# Shaping a minibinder against an arthropod heat shock protein

The target was an arthropod protein resembling mitochondrial heat shock protein 75 kDa, a chaperone of the Hsp90 family. The site was a mostly helical surface, with hydrophobic side chains bordered by charged ones.

The target sequence, possibly a single domain: IFIIITFFFVGDDSLKRSEINDLSAWIKEKLGDKVAAVTATSRLESHPCVVTVEEMAAARHFIRTQSHSVSEDRRYAILQPKFEINPKHPIIKKMYTLMGTNPVLGELLAKQLFANSMVGAGLVEDPRTLLTSMNDLLVKALEKH

The starting minibinder, 74 residues long: STPAGRARRRAALRDIIRFTRNVIAQRKARGDSAEDIRMTRRFLRFAKRRLARVNAVDGVEPTAEDLQDDDADD

Here is the predicted structure of the unmutated complex.
Amino acid sequence: IFIIITFFFVGDDSLKRSEINDLSAWIKEKLGDKVAAVTATSRLESHPCVVTVEEMAAARHFIRTQSHSVSEDRRYAILQPKFEINPKHPIIKKMYTLMGTNPVLGELLAKQLFANSMVGAGLVEDPRTLLTSMNDLLVKALEKH
Amino acid sequence: STPAGRARRRAALRDIIRFTRNVIAQRKARGDSAEDIRMTRRFLRFAKRRLARVNAVDGVEPTAEDLQDDDADD
């Protein structure tokens, strides 16, 4: 079922270099001090994005064992993750369009993808924290864009 | 990054360094595994490197507490 949703967005064409630069800068603006950088990567095949952190294993261990002592805002300030986006991925290409046509939805999408990537990296203790924001994103997406 | 953002980050890094030192002491006292202590110390070193980097960008002098030797193993 999730494969069917992913297939609906599949395409070979990458965003152009100028589009990558514009989108990356826009995402960096929206995420602010939560990330050290937003960059494109060609190493992802089926995933829209990934986060990386210096000392990933030590960071994961600390979050798992001491997460109650680190607020969400403090976590980002300390970790300063790099957010890498896949310019061939349908969600990333759609986000570029949304920059111009529905920037509120585009910003929600960028923030959700970053949060999902942090969960996937093991840098968020409780992935259930994503449920409310995911529902908000789905409501906005279903309003026809 | 902005000067205001770096100031918030410096404060957060100093706080987490103090906290992590306490965690290491607590883990040693209760006999936690050498692996858990090692990983916690590795995170402490990461936080200290980040603080040094932020200080260098702003030309801020590190405090004696910032420079405290944390590398004792047992």

Two binder helices met the site. In each trial, a script made swaps in the incumbent, the best design so far. All structures and outcomes here were computed rather than measured, and real binding may differ.

## The hydrophobic patch and its rim

The first trial changed binder Ala12 to Pro and Arg42 to Phe. Ala12, in helix 1, had grazed target Arg74, Ala77 and Ile78; Arg42, in helix 2, had formed a salt bridge with target Glu55 and rested on Ala58. Grafting these swaps onto the starting design was predicted to loosen its grip greatly. No reliable binding pose emerged. Proline may have disrupted the helix, and phenylalanine may have suited its acidic neighbor poorly.

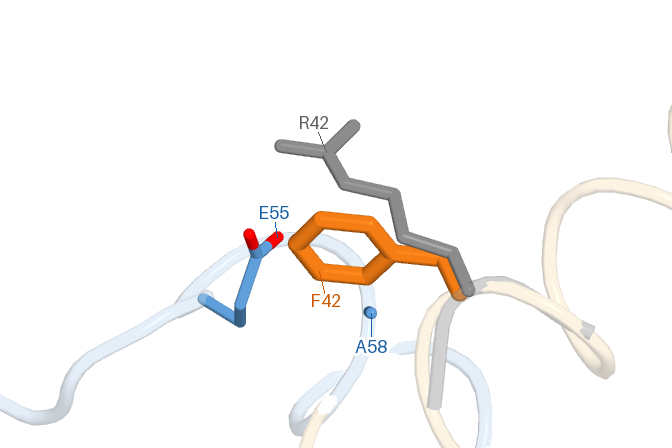
Arg42 to Phe, overlaid on the earlier pose near target Glu55 and Ala58, with the old side chain gray, the new one orange and target residues blue. Only one of the repeated predictions is pictured each time, with dashes for its possible hydrogen bonds; the text follows the consensus of the predictions, so the two can differ.

Next came Ile16 to Glu and Phe19 to Glu. Ile16 had packed against target Phe62 and Ile78, and Phe19 against target Phe62, Gln66 and Ser69. Affinity was estimated to be far below the incumbent's. The variant had no dependable placement, probably because burying carboxylates against a hydrophobic patch strips them of water without compensation.

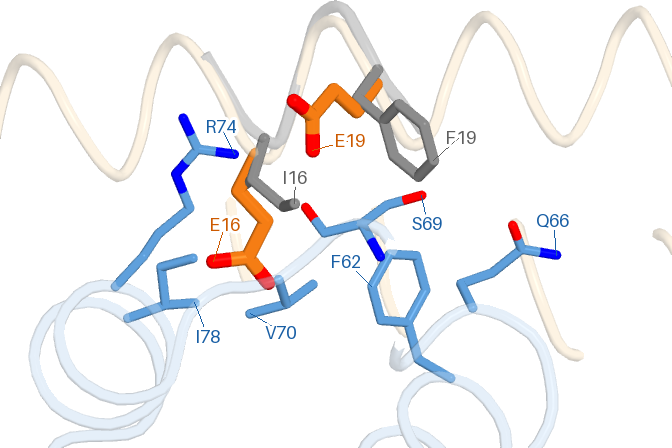
Ile16 to Glu and Phe19 to Glu, overlaid on the earlier pose near target Phe62, Gln66 and Ile78.

Ile17 to Val arrived with Arg50 to Asn. Ile17 had no steady target contact, while Arg50 had paired with target Glu54 and hydrogen-bonded to the Leu79 backbone. The predicted effect was improved engagement. Val17 also made no steady contact, and Asn50 bonded to the backbone of target Ile78. A short, neutral amide may have fitted this edge better, though neither swap was tested alone. Both were carried forward.

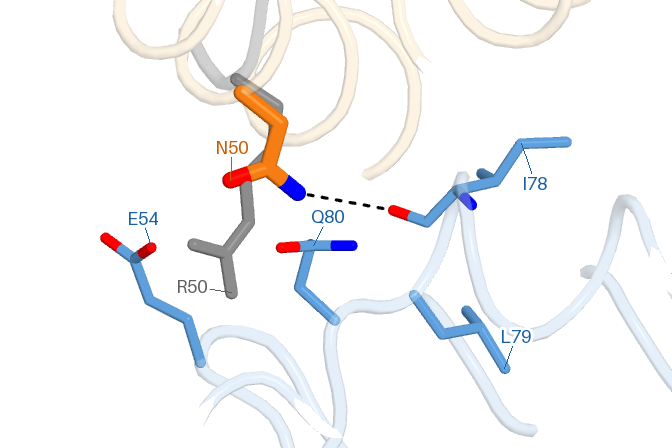
Arg50 to Asn, with target Glu54, Ile78 and Leu79.

In the new incumbent, Ala12 leaned on target Arg74, and Phe46 on target Glu54, Glu55 and Leu79. Once Ala12 to Trp and Phe46 to Tyr were in the sequence, expected affinity was lower. Trp12 covered target Asp73, Arg74 and Ala77, and Tyr46 bonded to the target's Leu79 backbone, but binder Ile16 left target Phe62. The added bulk may have shifted the overall fit.

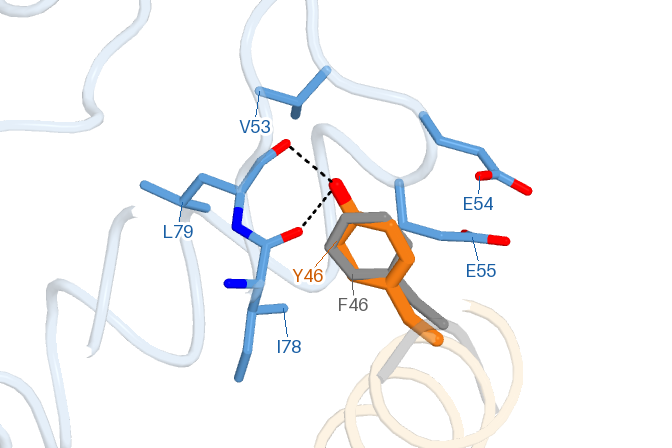
Phe46 to Tyr, with target Glu54, Glu55, Ile78 and Leu79.

Asp15 to Gln and Ile16 to Met altered a salt bridge to target Arg74 and the packing against target Phe62 and Ile78. Modelled engagement waned. Met16 reached target Val70 and Arg74 as well, but Gln15 only brushed that arginine. The extra packing apparently did not repay the lost charge pair.

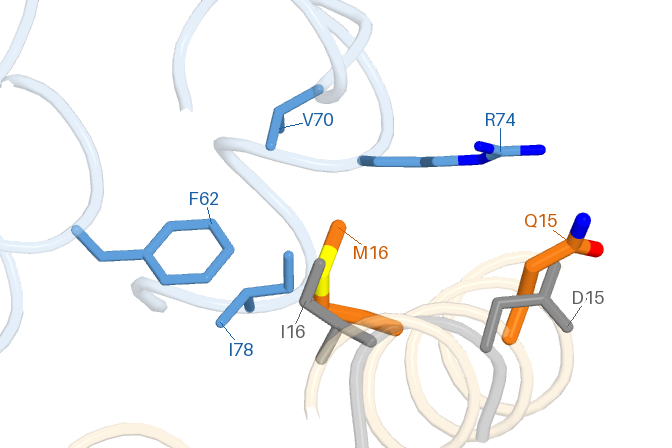
Asp15 to Gln and Ile16 to Met, with target Phe62, Val70, Arg74 and Ile78.

## Helix 2 and its neighbors on helix 1

The next trial changed Met39 to Thr and Arg53 to Lys. Met39 had lain across target Ala57, Ala58 and His61, and Arg53 had paired with target Glu54. These swaps were predicted to weaken the grip sharply. No convincing pose remained. Threonine, short and polar, probably could not fill methionine's place, and lysine may have been an imperfect substitute despite keeping the charge.

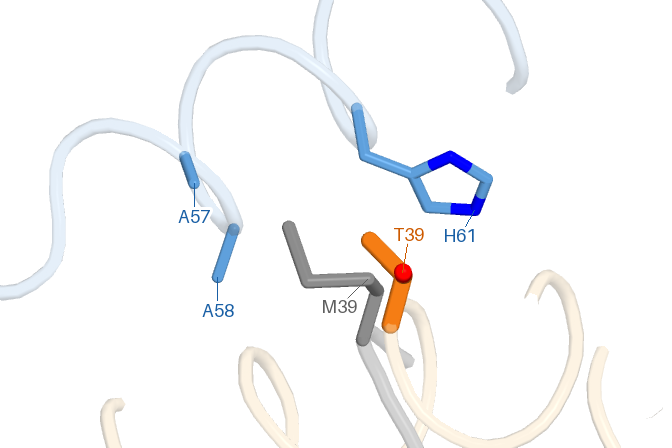
Met39 to Thr, with target Ala57, Ala58 and His61.

Ala12 to Phe and Arg42 to Tyr put rings where alanine had touched target Arg74 and arginine had met target Glu55 and Ala58. Estimated affinity fell far below the incumbent's. Without a reliable pose, contacts offered no explanation, but this repeat of the first trial's result cast suspicion on aromatics at binder position 42.

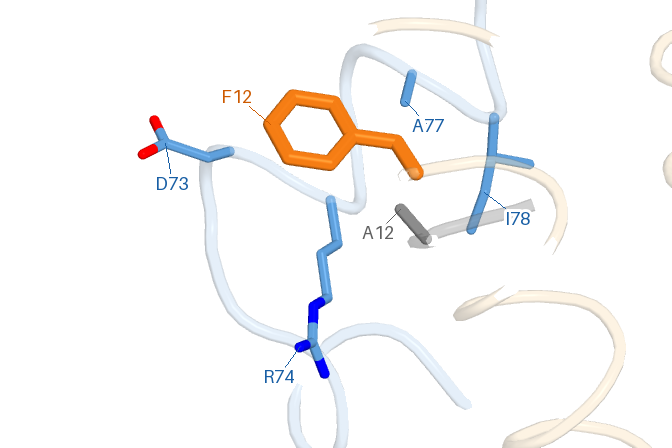
Ala12 to Phe, with target Asp73, Arg74, Ala77 and Ile78.

Ile16 to Met returned, now with Phe46 to Glu. Ile16 had contacted target Phe62 and Ile78, and Phe46 had covered target Glu54, Glu55 and Leu79. The computed effect was greatly reduced engagement. The binder could not be placed with confidence. Glu46 was the likelier culprit, since it removed a packing ring and brought negative charge toward two target glutamates.

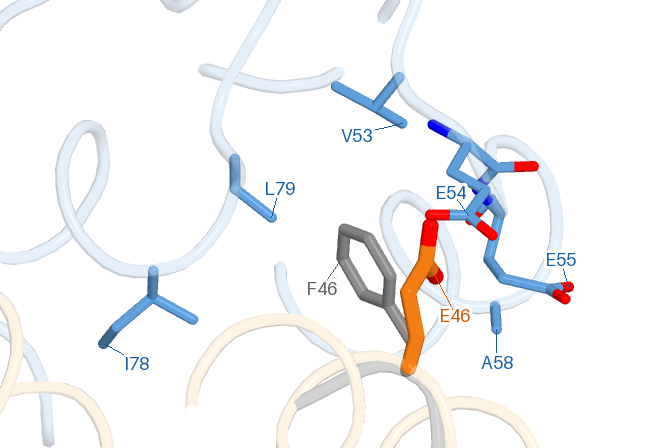
Phe46 to Glu, overlaid on the earlier pose near target Glu54, Glu55 and Leu79.

Arg9 to Thr and Phe43 to Trp followed. Arg9 had rested on target Ala77 and Gln80, and Phe43 on target Ala58, Ala59 and Phe62. With both in place, affinity was expected to be much lower. Trp43 extended to target Ile78 and Leu79, while Thr9 scarcely reached its partners. Threonine may have been too short, or tryptophan too bulky.

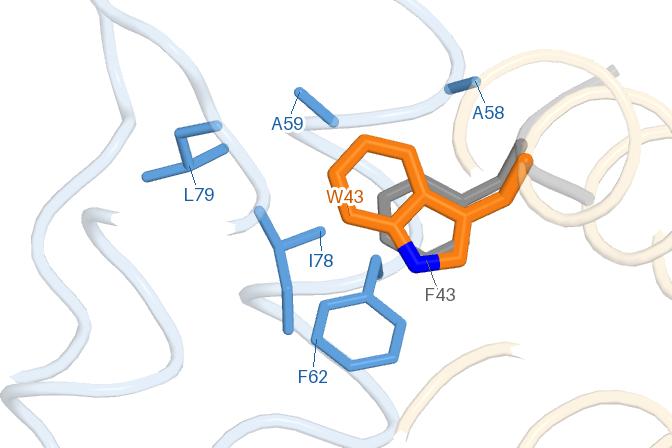
Phe43 to Trp, with target Ala58, Phe62, Ile78 and Leu79.

## Around the target's Gln66 and Gln80

Val23 to Ala and Asn50 to Lys changed residues that had, respectively, touched target Gln66 and bonded to the target's Ile78 backbone. Predicted engagement weakened. Lys50 gained a salt bridge to target Glu54 and a hydrogen bond to Gln80, but Ala23 hardly met target Gln66, and binder Ile16 and Phe19 both left target Phe62. Looser packing along helix 1 may have outweighed the polar gains.

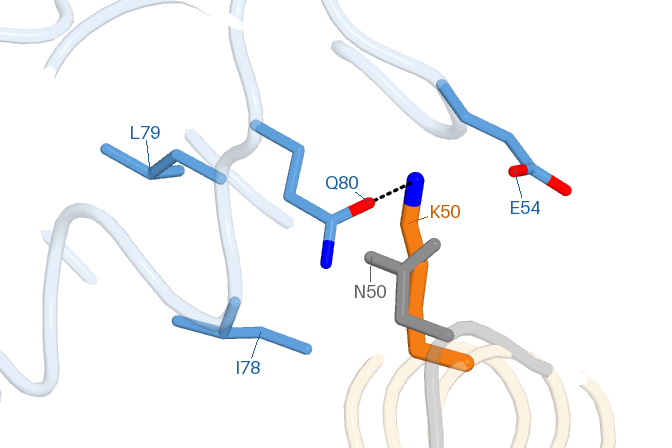
Asn50 to Lys, with target Glu54, Ile78 and Gln80.

Arg9 to Met and Arg53 to Glu replaced one arginine lying on target Ala77 and Gln80 and another paired with target Glu54. Grafting them onto the incumbent loosened its modelled grip considerably. Met9 kept the packing, but Glu53 had no steady contact, and binder Asp36 lost its hydrogen bond to target His61. Reversing the charge opposite target Glu54 was a plausible cause.

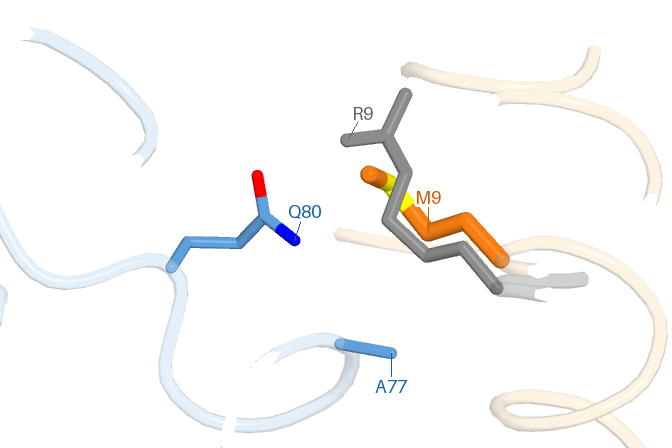
Arg9 to Met, with target Ala77 and Gln80.

Then came Arg9 to Tyr, again facing target Ala77 and Gln80, and Asn50 to Pro, at the bond to the target's Ile78 backbone. The variant's affinity was estimated to be much lower than the incumbent's. No trustworthy pose was found. Proline, lacking a backbone amide hydrogen, may have distorted helix 2, and losing Arg9 could also have mattered.

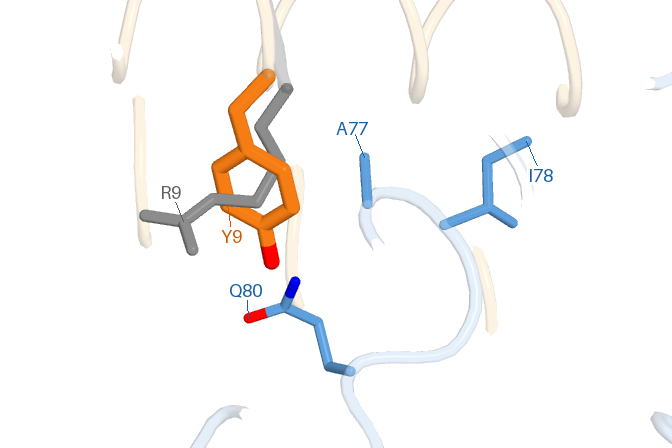
Arg9 to Tyr, overlaid on the earlier pose near target Ala77, Ile78 and Gln80.

## From the target's His61 to Ile78

Phe19 to Met and Asp36 to Thr replaced the ring on target Phe62, Gln66 and Ser69 and the hydrogen-bond partner of target His61. Predicted engagement was comparable to that of the incumbent, which stayed. Met19 packed against target Gln66 and Val70, Thr36 only skimmed target His61, and binder Thr20 gained a hydrogen bond to target Gln66. A flexible hydrophobic chain seemed able to stand in for the ring.

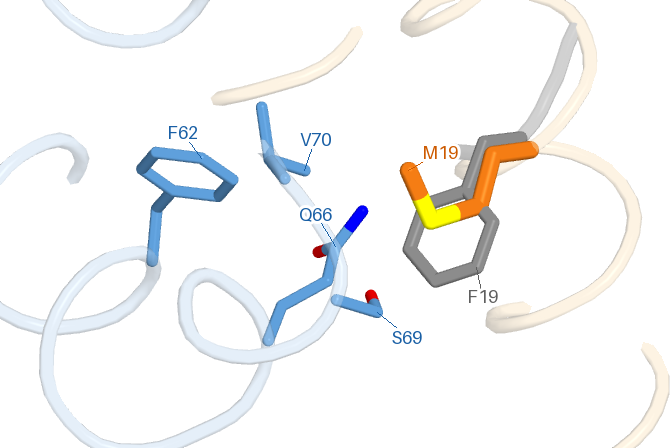
Phe19 to Met, with target Phe62, Gln66, Ser69 and Val70.

Thr2 to His changed a loop residue with no steady contact, and Ala12 to Tyr enlarged the one against target Arg74. Once both were in, expected affinity was about the same, and neither was kept. Tyr12 spread over target Asp73, Arg74 and Ala77, but binder Ile16, Phe46 and Asn50 lost contacts with target Phe62, Leu79 and Ile78, respectively. Gains and losses may have cancelled.

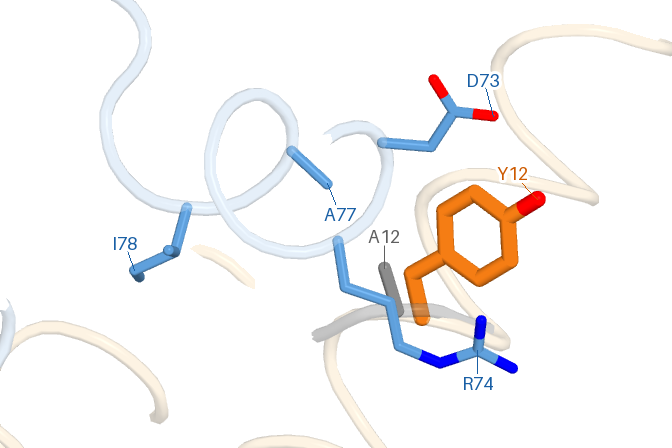
Ala12 to Tyr, with target Asp73, Arg74 and Ala77.

Asp15 to Glu lengthened the partner of target Arg74, and Thr20 to Phe enlarged a residue that had grazed target Phe62. Modelled engagement dropped steeply. The salt bridge survived and Phe20 settled on target Phe62, but binder Ile16 and Phe19 both lost that ring. The newcomer seemed to crowd out the existing packing.

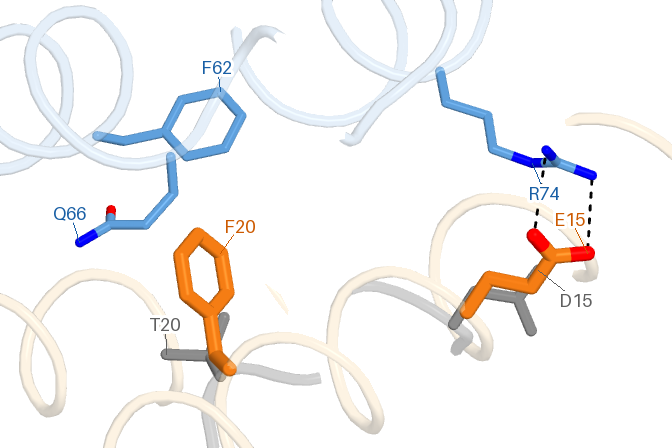
Asp15 to Glu and Thr20 to Phe, with target Phe62, Gln66 and Arg74.

Ala11 to Thr and Arg27 to Tyr both lay in helix 1, where Ala11 had brushed target Arg74 and Arg27 had brushed target His61, Thr65 and Gln66. Adding them was predicted to tighten the grip. Both new residues still touched the target only faintly, although binder Asp36 now packed against target His61. The contacts did not clearly explain the gain. Both swaps joined the incumbent.

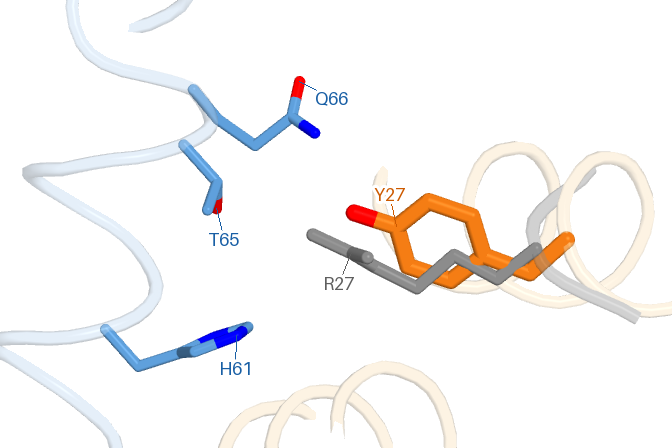
Arg27 to Tyr, with target His61, Thr65 and Gln66.

Ala12 to Val and Arg42 to Ala revisited the contact with target Arg74 and the salt bridge to target Glu55. Affinity was estimated to be close to the incumbent's, so neither was adopted. Val12 added target Ala77 and Ile78, binder Leu13 lost the latter, and Ala42 gave up the bridge. That bridge appeared dispensable, unless valine's packing had offset its loss.

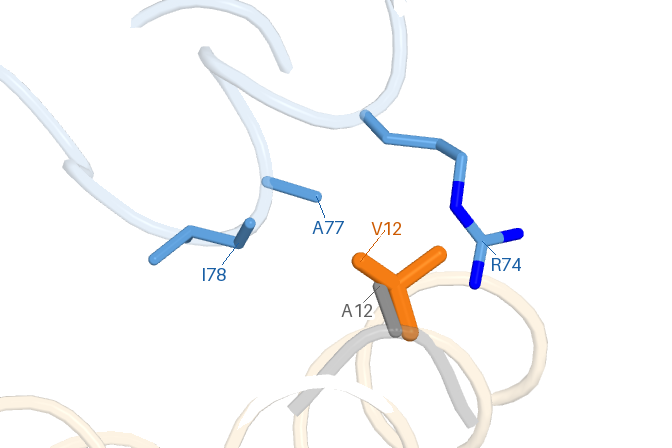
Ala12 to Val, with target Arg74, Ala77 and Ile78.

Leu13 to Ala trimmed a side chain resting on target Ile78, and Arg53 to Phe replaced a partner of target Glu54. The computed effect on engagement was a large reduction. Neither new residue held a steady contact, and binder Arg9 and Ala12 lost their packing too. The two swaps may have released this end of the interface.

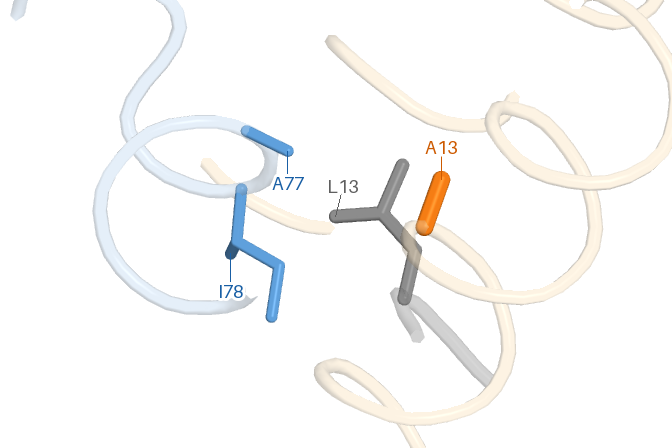
Leu13 to Ala, with target Ala77 and Ile78.

## The whole interface

The best design carried Ala11 to Thr, Ile17 to Val, Arg27 to Tyr and Arg50 to Asn. It was predicted to bind far better than the start, with a confidently modelled interface.

Its sequence: STPAGRARRRTALRDIVRFTRNVIAQYKARGDSAEDIRMTRRFLRFAKRNLARVNAVDGVEPTAEDLQDDDADD

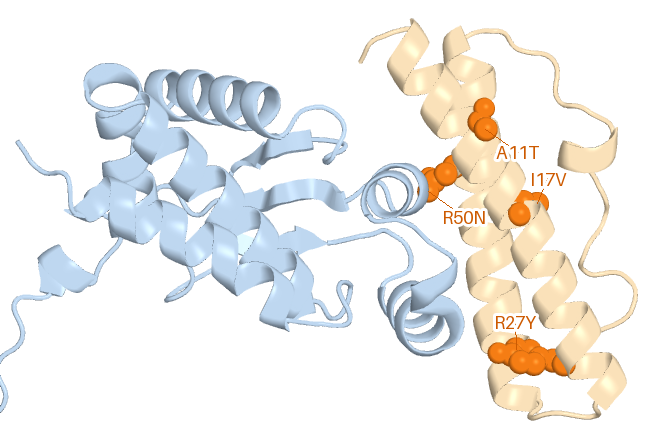
The final complex, with the target pale blue, the binder pale orange and side chains that differ from the start as orange spheres.

Because swaps came in pairs, lessons about single positions remained inferences. The predictions favored a hydrophobic binder face: Leu13, Ile16 and Phe19 over target Phe62 and Ile78, and Met39, Phe43 and Phe46 across target Ala57 to Phe62 and Leu79. Methionine was tolerated at binder position 19, as were valine and tyrosine at 12.

Around that face, they favored complementary charges, especially binder Arg53 against target Glu54 and binder Asp15 against target Arg74. They also favored the binder's long Arg9 over target Ala77 and Gln80, and a small amide at binder position 50.

The predictions argued against acids facing the hydrophobic patch or the target's glutamates, prolines in either helix, shorter side chains at binder positions 13, 23 and 39, and aromatics at 20 and 42. Extra contacts alone were a poor guide: the favored designs kept the hydrophobic face intact and changed only its margins.